# Mutations in a minibinder against a DUF7793 domain-containing protein from Acidimicrobiia bacterium

Target sequence: MSEPIRTPIGMMWVNEAGLLYHRLDEGVIVRAEHAAGIREAVREVSGGAPIRAVVDISGVEFADRKARDAIASSLDDSNEVATAVVVGSPVSRALGTLFLKLSRPARPVRLFLDEEEAARWVAAVPDSD

Starting binder: MTKEEIMKQLDEILKSVPEDLKVPLKRIIEEYADDVEELEALLEVFKEIEKEEQKDAREARNN

Co-folded model of the target and the binder:
């Protein structure tokens, strides 16, 4: 378990089961330039090892087209091998759904209303060879 | 659907959602207004949001 660290858009930690958590700040606006700092934070908390992530975007206020695409591209180049996204607000559900439909990340990504379901799913995703 | 038809339906959905959602959702519409295919995806999403808000209001009365 790691102590939480600050990312450009929220707080990130790894729990006792080895799952990465990233909780976005309430009211945050995500921008394309945030993608690099997020990837650096993932590498820091994971030591660069393959890791499964639960990302809670319920607090997000906005993300434009460029931010959406930069996050998807950064995810495909990262050591996050599968990601469950918690979308607890209507705005987050809209942005999360647009992310899946339009940016289409290559790695397994699914949306959840409930964090516990998200954690169960992402922990169960099979390892890629 | 044409861009104009999609925008009209999005505006109608905005009227039906809670007041605190109108500005944030309108901002999203404005970001995607240039691309009909992206607007079509957005319309599908907004219809689901409207449906969930109506379901949540009904469940709140029942609880």
């Amino acid at each position: 378990m790691s102590e939480p660290i600050r990312t450009p858009i929220g707080m990130m930690w790894v729990n006792e089961a080895g799952l990465l958590y990233h909780r976005l700040d309430e009211g945050v606006i995500v921008r394309a330039e945030h993608a690099a700092g997020i990837r650096e934070a993932v590498r820091e908390v994971s030591g660069g090892a393959p890791i499964r992530a639960v990302v809670d975007i319920s607090g997000v206020e906005f993300a434009d087209r460029k931010a959406r695409d930069a996050i998807a591209s950064s995810l495909d180049d990262s050591n996050e091998v599968a990601t469950a996204v918690v979308v607890g607000s209507p705005v987050s559900r809209a942005l999360g759904t647009l992310f899946l439909k339009l940016s289409r990340p290559a790695r397994p990504v699914r949306l959840f209303l409930d964090e516990e379901e998200a954690a169960r799913w992402v922990a169960a995703v099979p390892d890629s060879d | 659907m044409t861009k104009e038809e999609i925008m009209k339906q999005l505006d109608e959905i905005l009227k039906s959602v809670p007041e605190d959602l109108k500005v944030p959702l309108k901002r999203i519409i404005e970001e995607y207004a240039d691309d009909v295919e992206e607007l079509e995806a957005l319309l599908e999403v907004f219809k689901e949001i409207e449906k969930e808000e109506q379901k949540d209001a009904r469940e709140a009365r029942n609880n």

All structures and outcomes here are computed predictions, and none has been measured experimentally.

## Trial 1: Arg27Met, Glu31Asp and Glu38Thr

In the binder's second helix, Arg27 pairs with target Glu61 and touches Phe62, while Glu31 hydrogen-bonds to target Arg65. Glu38, in the third helix, forms salt bridges with target Arg65 and Arg68. Per the model, binding after these mutations moves sharply downward from the current lead, the starting design. No reliable pose emerges; lost charge pairing may contribute.

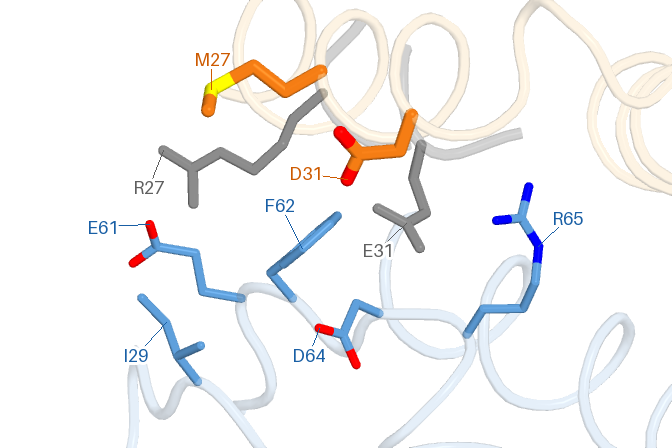
Glu31Asp and Arg27Met overlaid on the earlier pose near target Glu61, Phe62 and Arg65, with old side chains gray, new ones orange and target residues blue. Here and below, any dashes link polar atoms that lie close in one sampled model; a bond that most other predictions lack is treated as absent in the text.

## Trial 2: Tyr32Gln, Leu42Thr and Val45Met

Binder Tyr32 hydrogen-bonds to target Arg68 and contacts Leu98 and Leu102. In the third helix, Leu42 meets target Leu98, and Val45 meets Ala94 and Thr97. The mutant's predicted binding is greatly diminished, and its placement is uncertain. Smaller, polar replacements at 32 and 42 plausibly suit the target's leucines poorly.

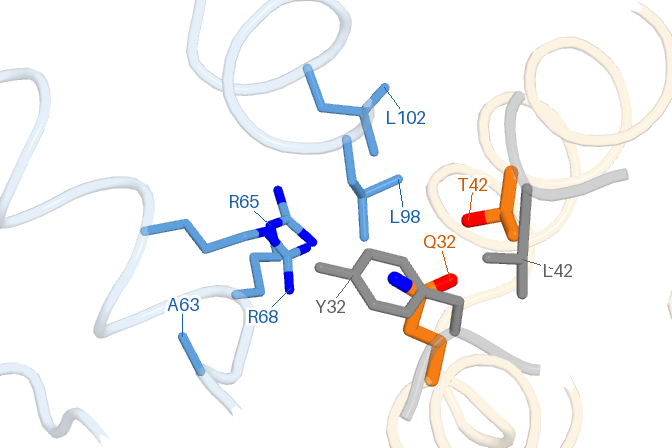
Tyr32Gln and Leu42Thr near target Arg68, Leu98 and Leu102.

## Trial 3: Arg27Phe, Glu38Asp and Glu53Thr

Binder Arg27 and Glu38 form salt bridges, whereas third-helix Glu53 only grazes target Pro90 and Arg93. Together these mutations lower predicted affinity. Phe27 keeps target Phe62 but loses Glu61, the shorter Asp38 reaches Arg65 but not Arg68, and Thr53 makes no lasting contact. The two missing salt bridges may explain the decline.

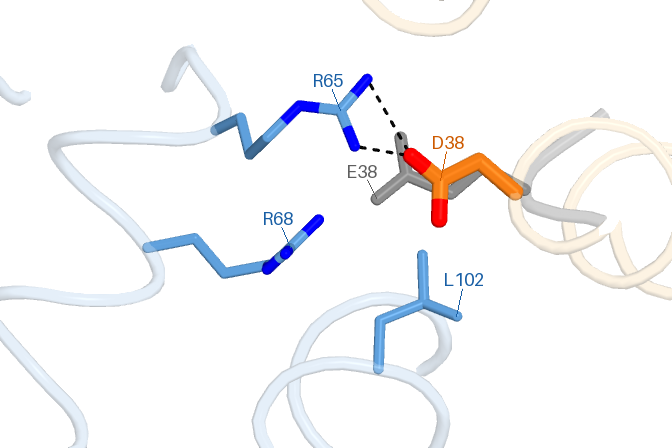
Glu38Asp near target Arg65, Arg68 and Leu102.

## Trial 4: Leu21Trp

Binder Leu21, in the second helix, rests against target Pro90. With Leu21Trp, predicted affinity stays about where it was. The larger ring contacts target Ser89, Pro90 and Val91, so there appears to be room for bulk, but the mutation is not kept.

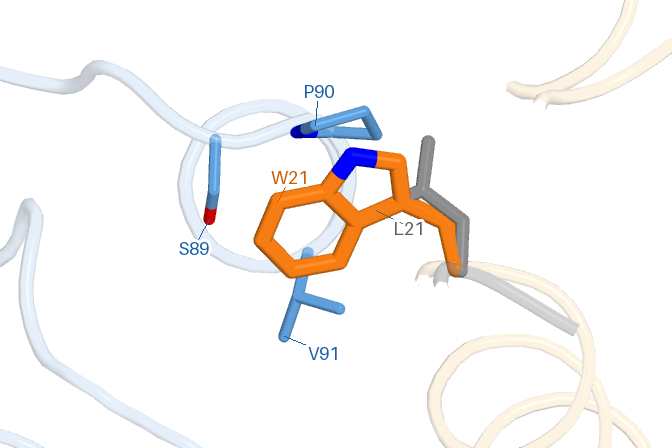
Leu21Trp near target Ser89, Pro90 and Val91.

## Trial 5: Glu31Trp, Glu44Gln and Glu53Val

Binder Glu31 lies against target Phe62, Asp64 and Arg65, third-helix Glu44 pairs with target Lys101, and Glu53 is peripheral. Carrying these mutations, the design is predicted to be a much weaker binder than the current lead. It has no dependable pose, perhaps because acids facing basic target residues are removed.

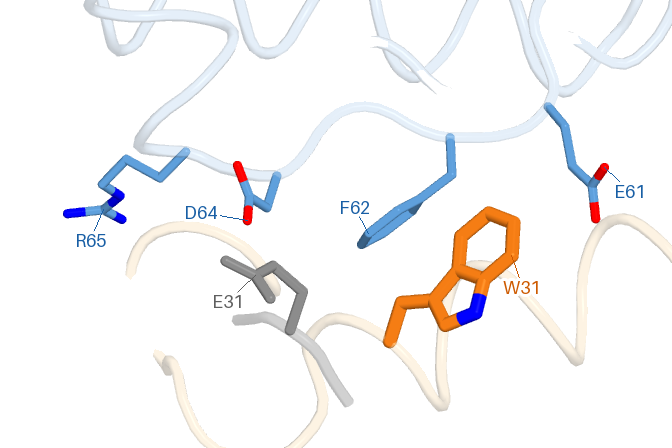
Glu31Trp near target Phe62, Asp64 and Arg65.

## Trial 6: Ala33Lys

Binder Ala33 sits in the loop between the second and third helices, without persistent target contact. Introducing lysine improves predicted binding, and this variant becomes the current lead. Lys33 also stays clear of the target. Binder Val45 gains contact with target Leu98, but the contacts do not establish a cause.

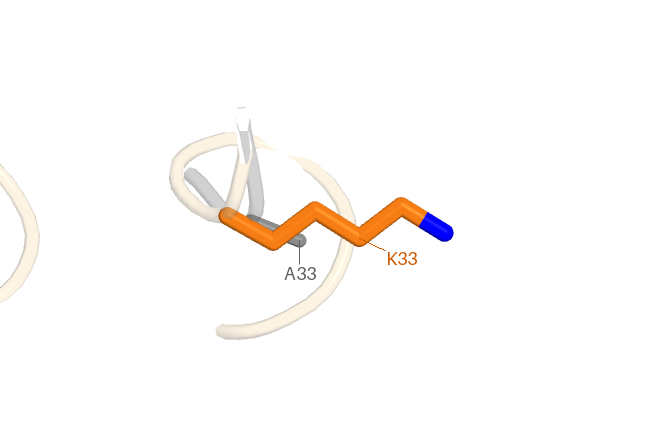
Ala33Lys, with no target residue close enough to draw.

## Trial 7: Glu53Val

Binder Glu53 only brushes target Pro90. Per the model, binding after Glu53Val moves neither clearly up nor down, and the current lead stands. Val53 makes no stable contact, while neighbouring Glu52 now touches target Arg93. Position 53 seems to contribute little.

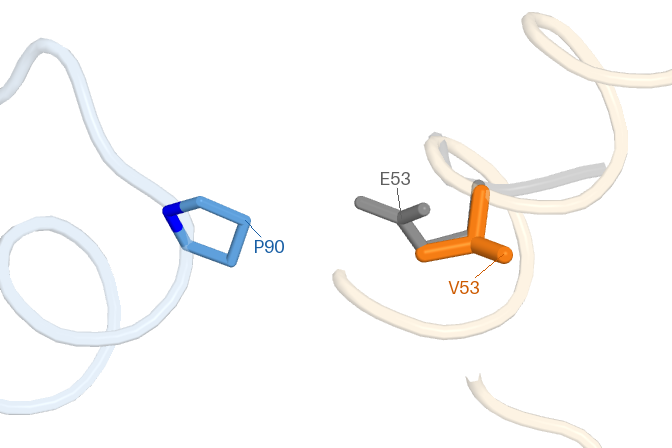
Glu53Val near target Pro90.

## Trial 8: Ala57Glu

Binder Ala57 lies late in the third helix, off the interface. The mutant's predicted binding is essentially preserved, and the mutation is not retained. Glu57 likewise makes no lasting contact, which probably explains the tolerance.

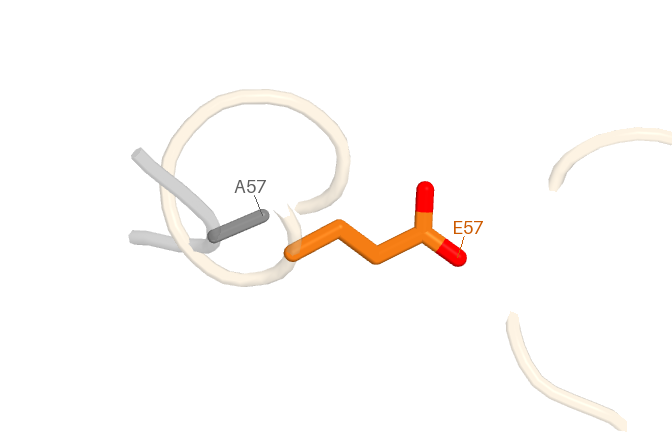
Ala57Glu, with no target residue within drawing range.

## Trial 9: Ile28Met, Leu42Trp and Val45Thr

Binder Ile28, in the second helix, contacts target Phe62 and Leu95. Leu42 and Val45 both touch target Leu98, with Val45 also meeting Ala94 and Thr97. These mutations greatly lower predicted affinity and leave the pose unresolved. Crowding by tryptophan or a hydroxyl on this nonpolar surface could be responsible.

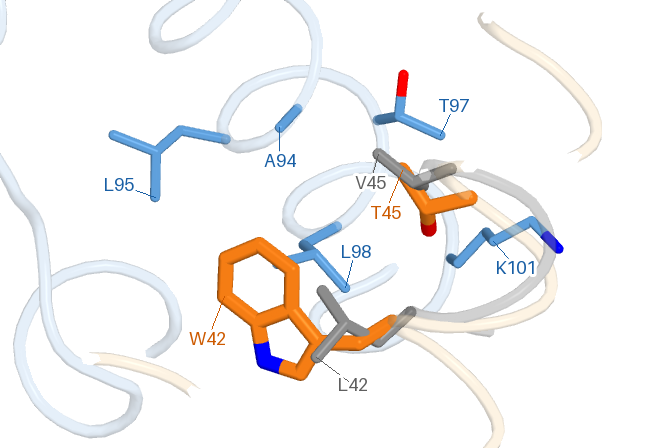
Val45Thr and Leu42Trp near target Ala94, Thr97 and Leu98.

## Trial 10: Glu31Gln

In the current lead, binder Glu31 forms both hydrogen bonds and a salt bridge with target Arg65. With Glu31Gln, predicted affinity falls steeply, and no trustworthy pose remains. Glutamine is similar in size but uncharged, suggesting that this binding arrangement relies on the carboxylate.

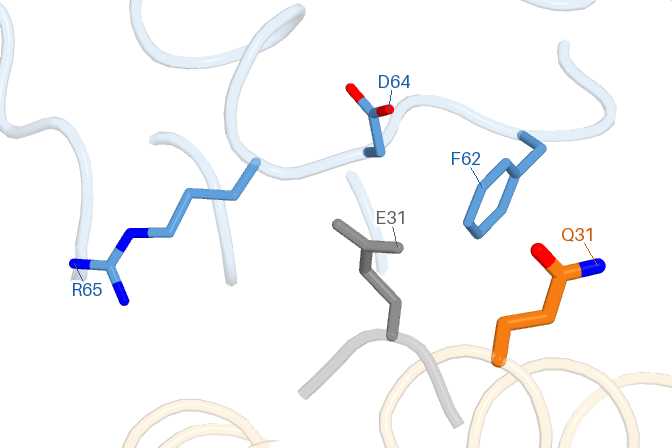
Glu31Gln near target Phe62, Asp64 and Arg65.

## Trial 11: Ala41Trp

Binder Ala41, in the third helix, touches target Leu102. Carrying Ala41Trp, the design is predicted to be a stronger binder, and it becomes the current lead. Trp41 keeps that contact and hydrogen-bonds to the backbone of target Lys101. The pose shifts, bringing binder Pro24 onto target Phe62 and Ile28 onto Leu98, while Arg27 loses target Glu61. The gain may reflect this repacking as well as the new bond.

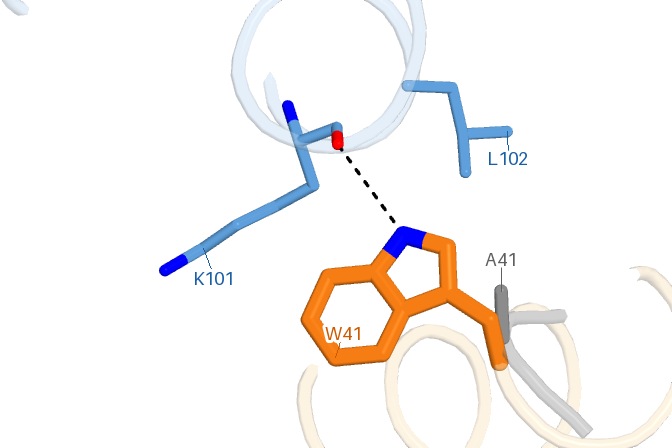
Ala41Trp near target Lys101 and Leu102, with the old binder overlaid on the new pose.

## Trial 12: Ile28Val

Binder Ile28 now spans target Phe62 and Leu98. Introducing valine has little effect on predicted binding, and isoleucine stays. Val28 contacts only target Phe62, in a different pose, so the result says little about valine's fit in the previous one.

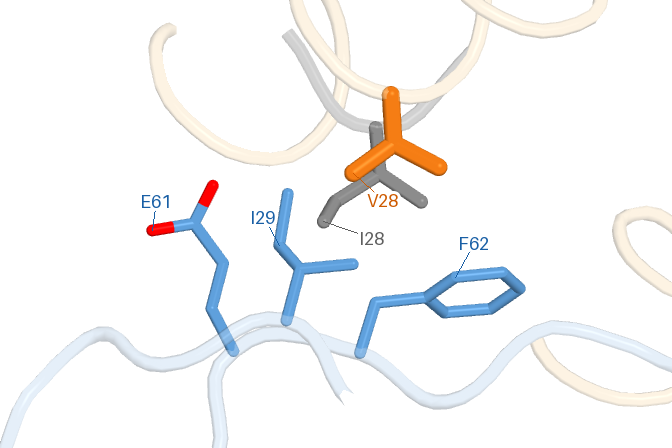
Ile28Val near target Ile29, Glu61 and Phe62, with the old binder overlaid on the new pose.

## Trial 13: Ile28Val, Glu38Asp and Trp41Ala

Binder Ile28 contacts target Phe62 and Leu98, Glu38 pairs with target Arg65, and Trp41 engages Lys101 and Leu102. Per the model, binding after these mutations moves far downward. In a shifted pose, Val28 meets target Leu95, Asp38 keeps Arg65, and Ala41 touches Lys101 without the hydrogen bond. Shortening three interface side chains together may loosen the fit.

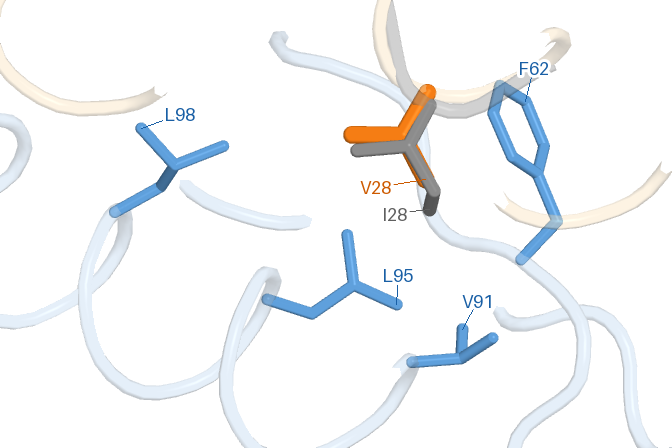
Ile28Val near target Phe62, Leu95 and Leu98, with the old binder overlaid on the new pose.

## Trial 14: Leu21Ala

Binder Leu21 covers target Pro90 and Val91 in the current lead. The alanine mutant's predicted binding is severely diminished, with no convincing pose. Since tryptophan was tolerated earlier, this position probably needs more nonpolar bulk than a methyl group provides.

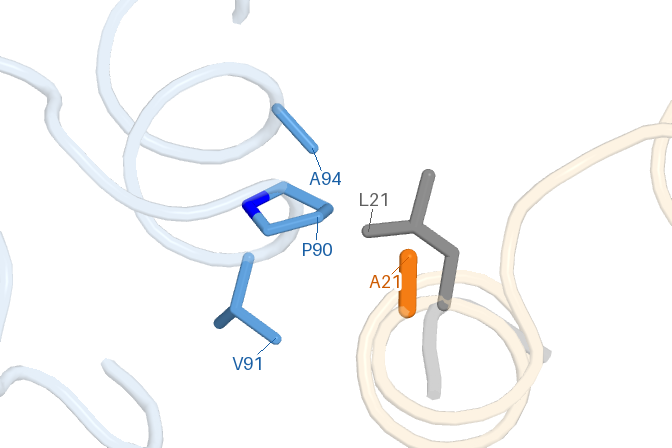
Leu21Ala near target Pro90, Val91 and Ala94.

## Trial 15: Glu31Arg

Binder Glu31 now hydrogen-bonds to target Arg65 and pairs with Arg68. Reversing its charge keeps predicted affinity roughly unchanged, and the current lead stands. The pose differs, however: the new arginine touches target Ile29 and approaches the target's own Arg31. Glutamate may therefore matter specifically in the arrangement facing target Arg65.

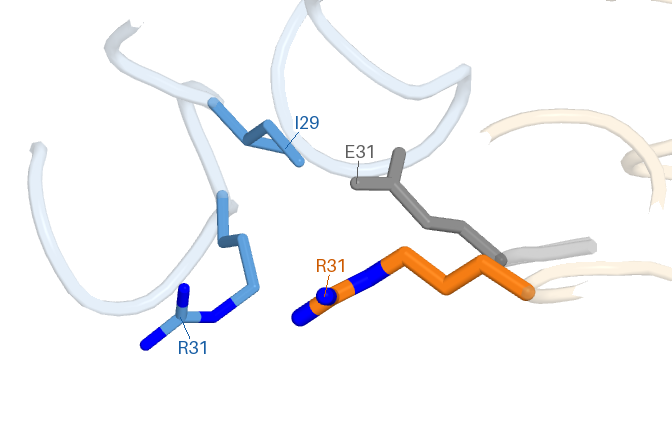
Glu31Arg near target Ile29 and Arg31, with the old binder overlaid on the new pose.

## Trial 16: Pro24Leu, Asp35Ser and Trp41Ala

Binder Pro24, in the second helix, touches target Phe62, loop residue Asp35 has no persistent contact, and Trp41 engages target Lys101 and Leu102. With these mutations, predicted affinity rises, making this the current lead. Leu24 reaches target Phe62, Val91 and Leu95, Ser35 stays off the interface, and Ala41 only skims Leu102. Leucine plausibly fills the hydrophobic patch and suits a helix better than proline, although its contribution is not isolated.

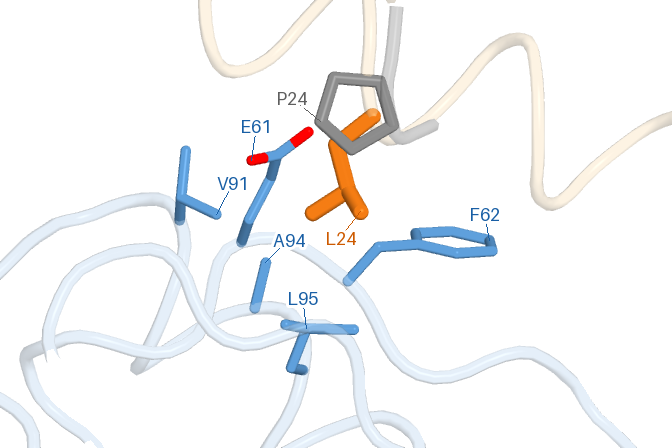
Pro24Leu near target Phe62, Val91 and Leu95.

## Trial 17: Arg27Leu, Glu31Tyr and Glu52Gln

Binder Arg27 lies against target Phe62, Glu31 engages Arg65 and Arg68, and third-helix Glu52 pairs with target Arg93. Carrying these mutations, the design is expected to bind far more weakly than the current lead. The model cannot place it reliably, possibly because two salt-bridging acids are lost.

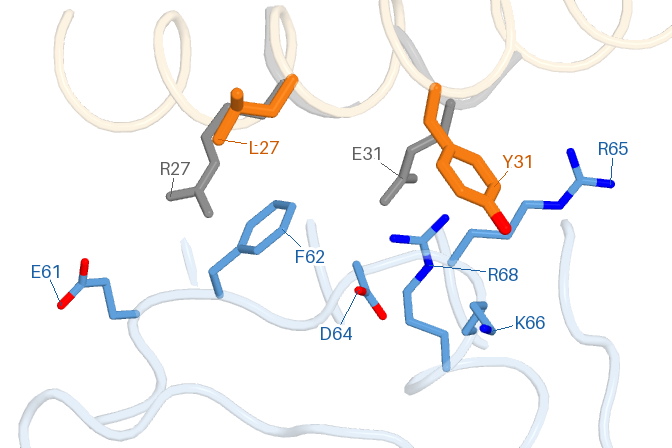
Glu31Tyr and Arg27Leu overlaid on the earlier pose near target Phe62, Arg65 and Arg68.

## The final design and the target's preferences

The best design comes from trial 16 and differs from the start by Pro24Leu, Ala33Lys and Asp35Ser. It is predicted to bind far better than the starting binder, with a confidently modelled interface.

Final binder: MTKEEIMKQLDEILKSVPEDLKVLLKRIIEEYKDSVEELEALLEVFKEIEKEEQKDAREARNN

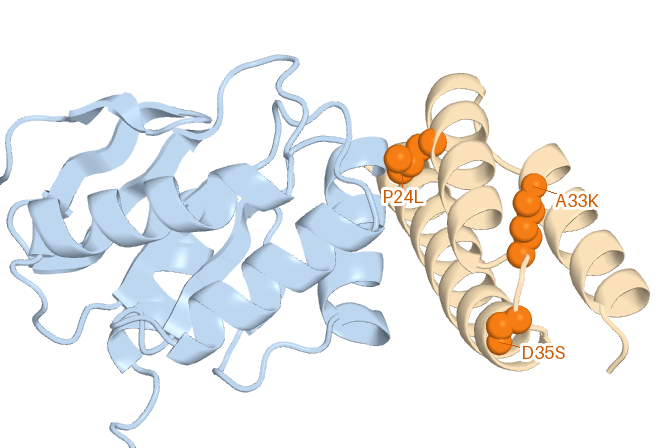
The final complex, with the target pale blue, the binder pale orange and side chains that differ from the start as orange spheres.

The predictions favor a hydrophobic centre. Binder Leu24 and Ile28 together cover target Phe62, Val91, Leu95 and Leu98, while binder Val45 and Ile49 meet the helix running through target Ala94, Thr97, Leu98 and Leu102. Binder Tyr32 combines packing against target Leu102 with a hydrogen bond to Arg68.

Around this centre, they favor acids opposite the target's basic residues. Binder Glu31 has the clearest support, engaging target Arg65 and Arg68. In the final model, binder Glu38 also pairs with target Arg65, Glu48 with Lys101, and Glu52 and Asp56 with Arg93.

Binder positions 53 and 57 appear tolerant, and tryptophan at 41 is helpful in one background but not essential. The predictions argue against neutralizing Glu31 or shrinking Leu21 to alanine, although Leu21 is not a main contact in the final model. Less certainly, because these mutations occur only in combinations, they disfavor shortening Glu38 or placing small polar side chains at 32, 42 and 45.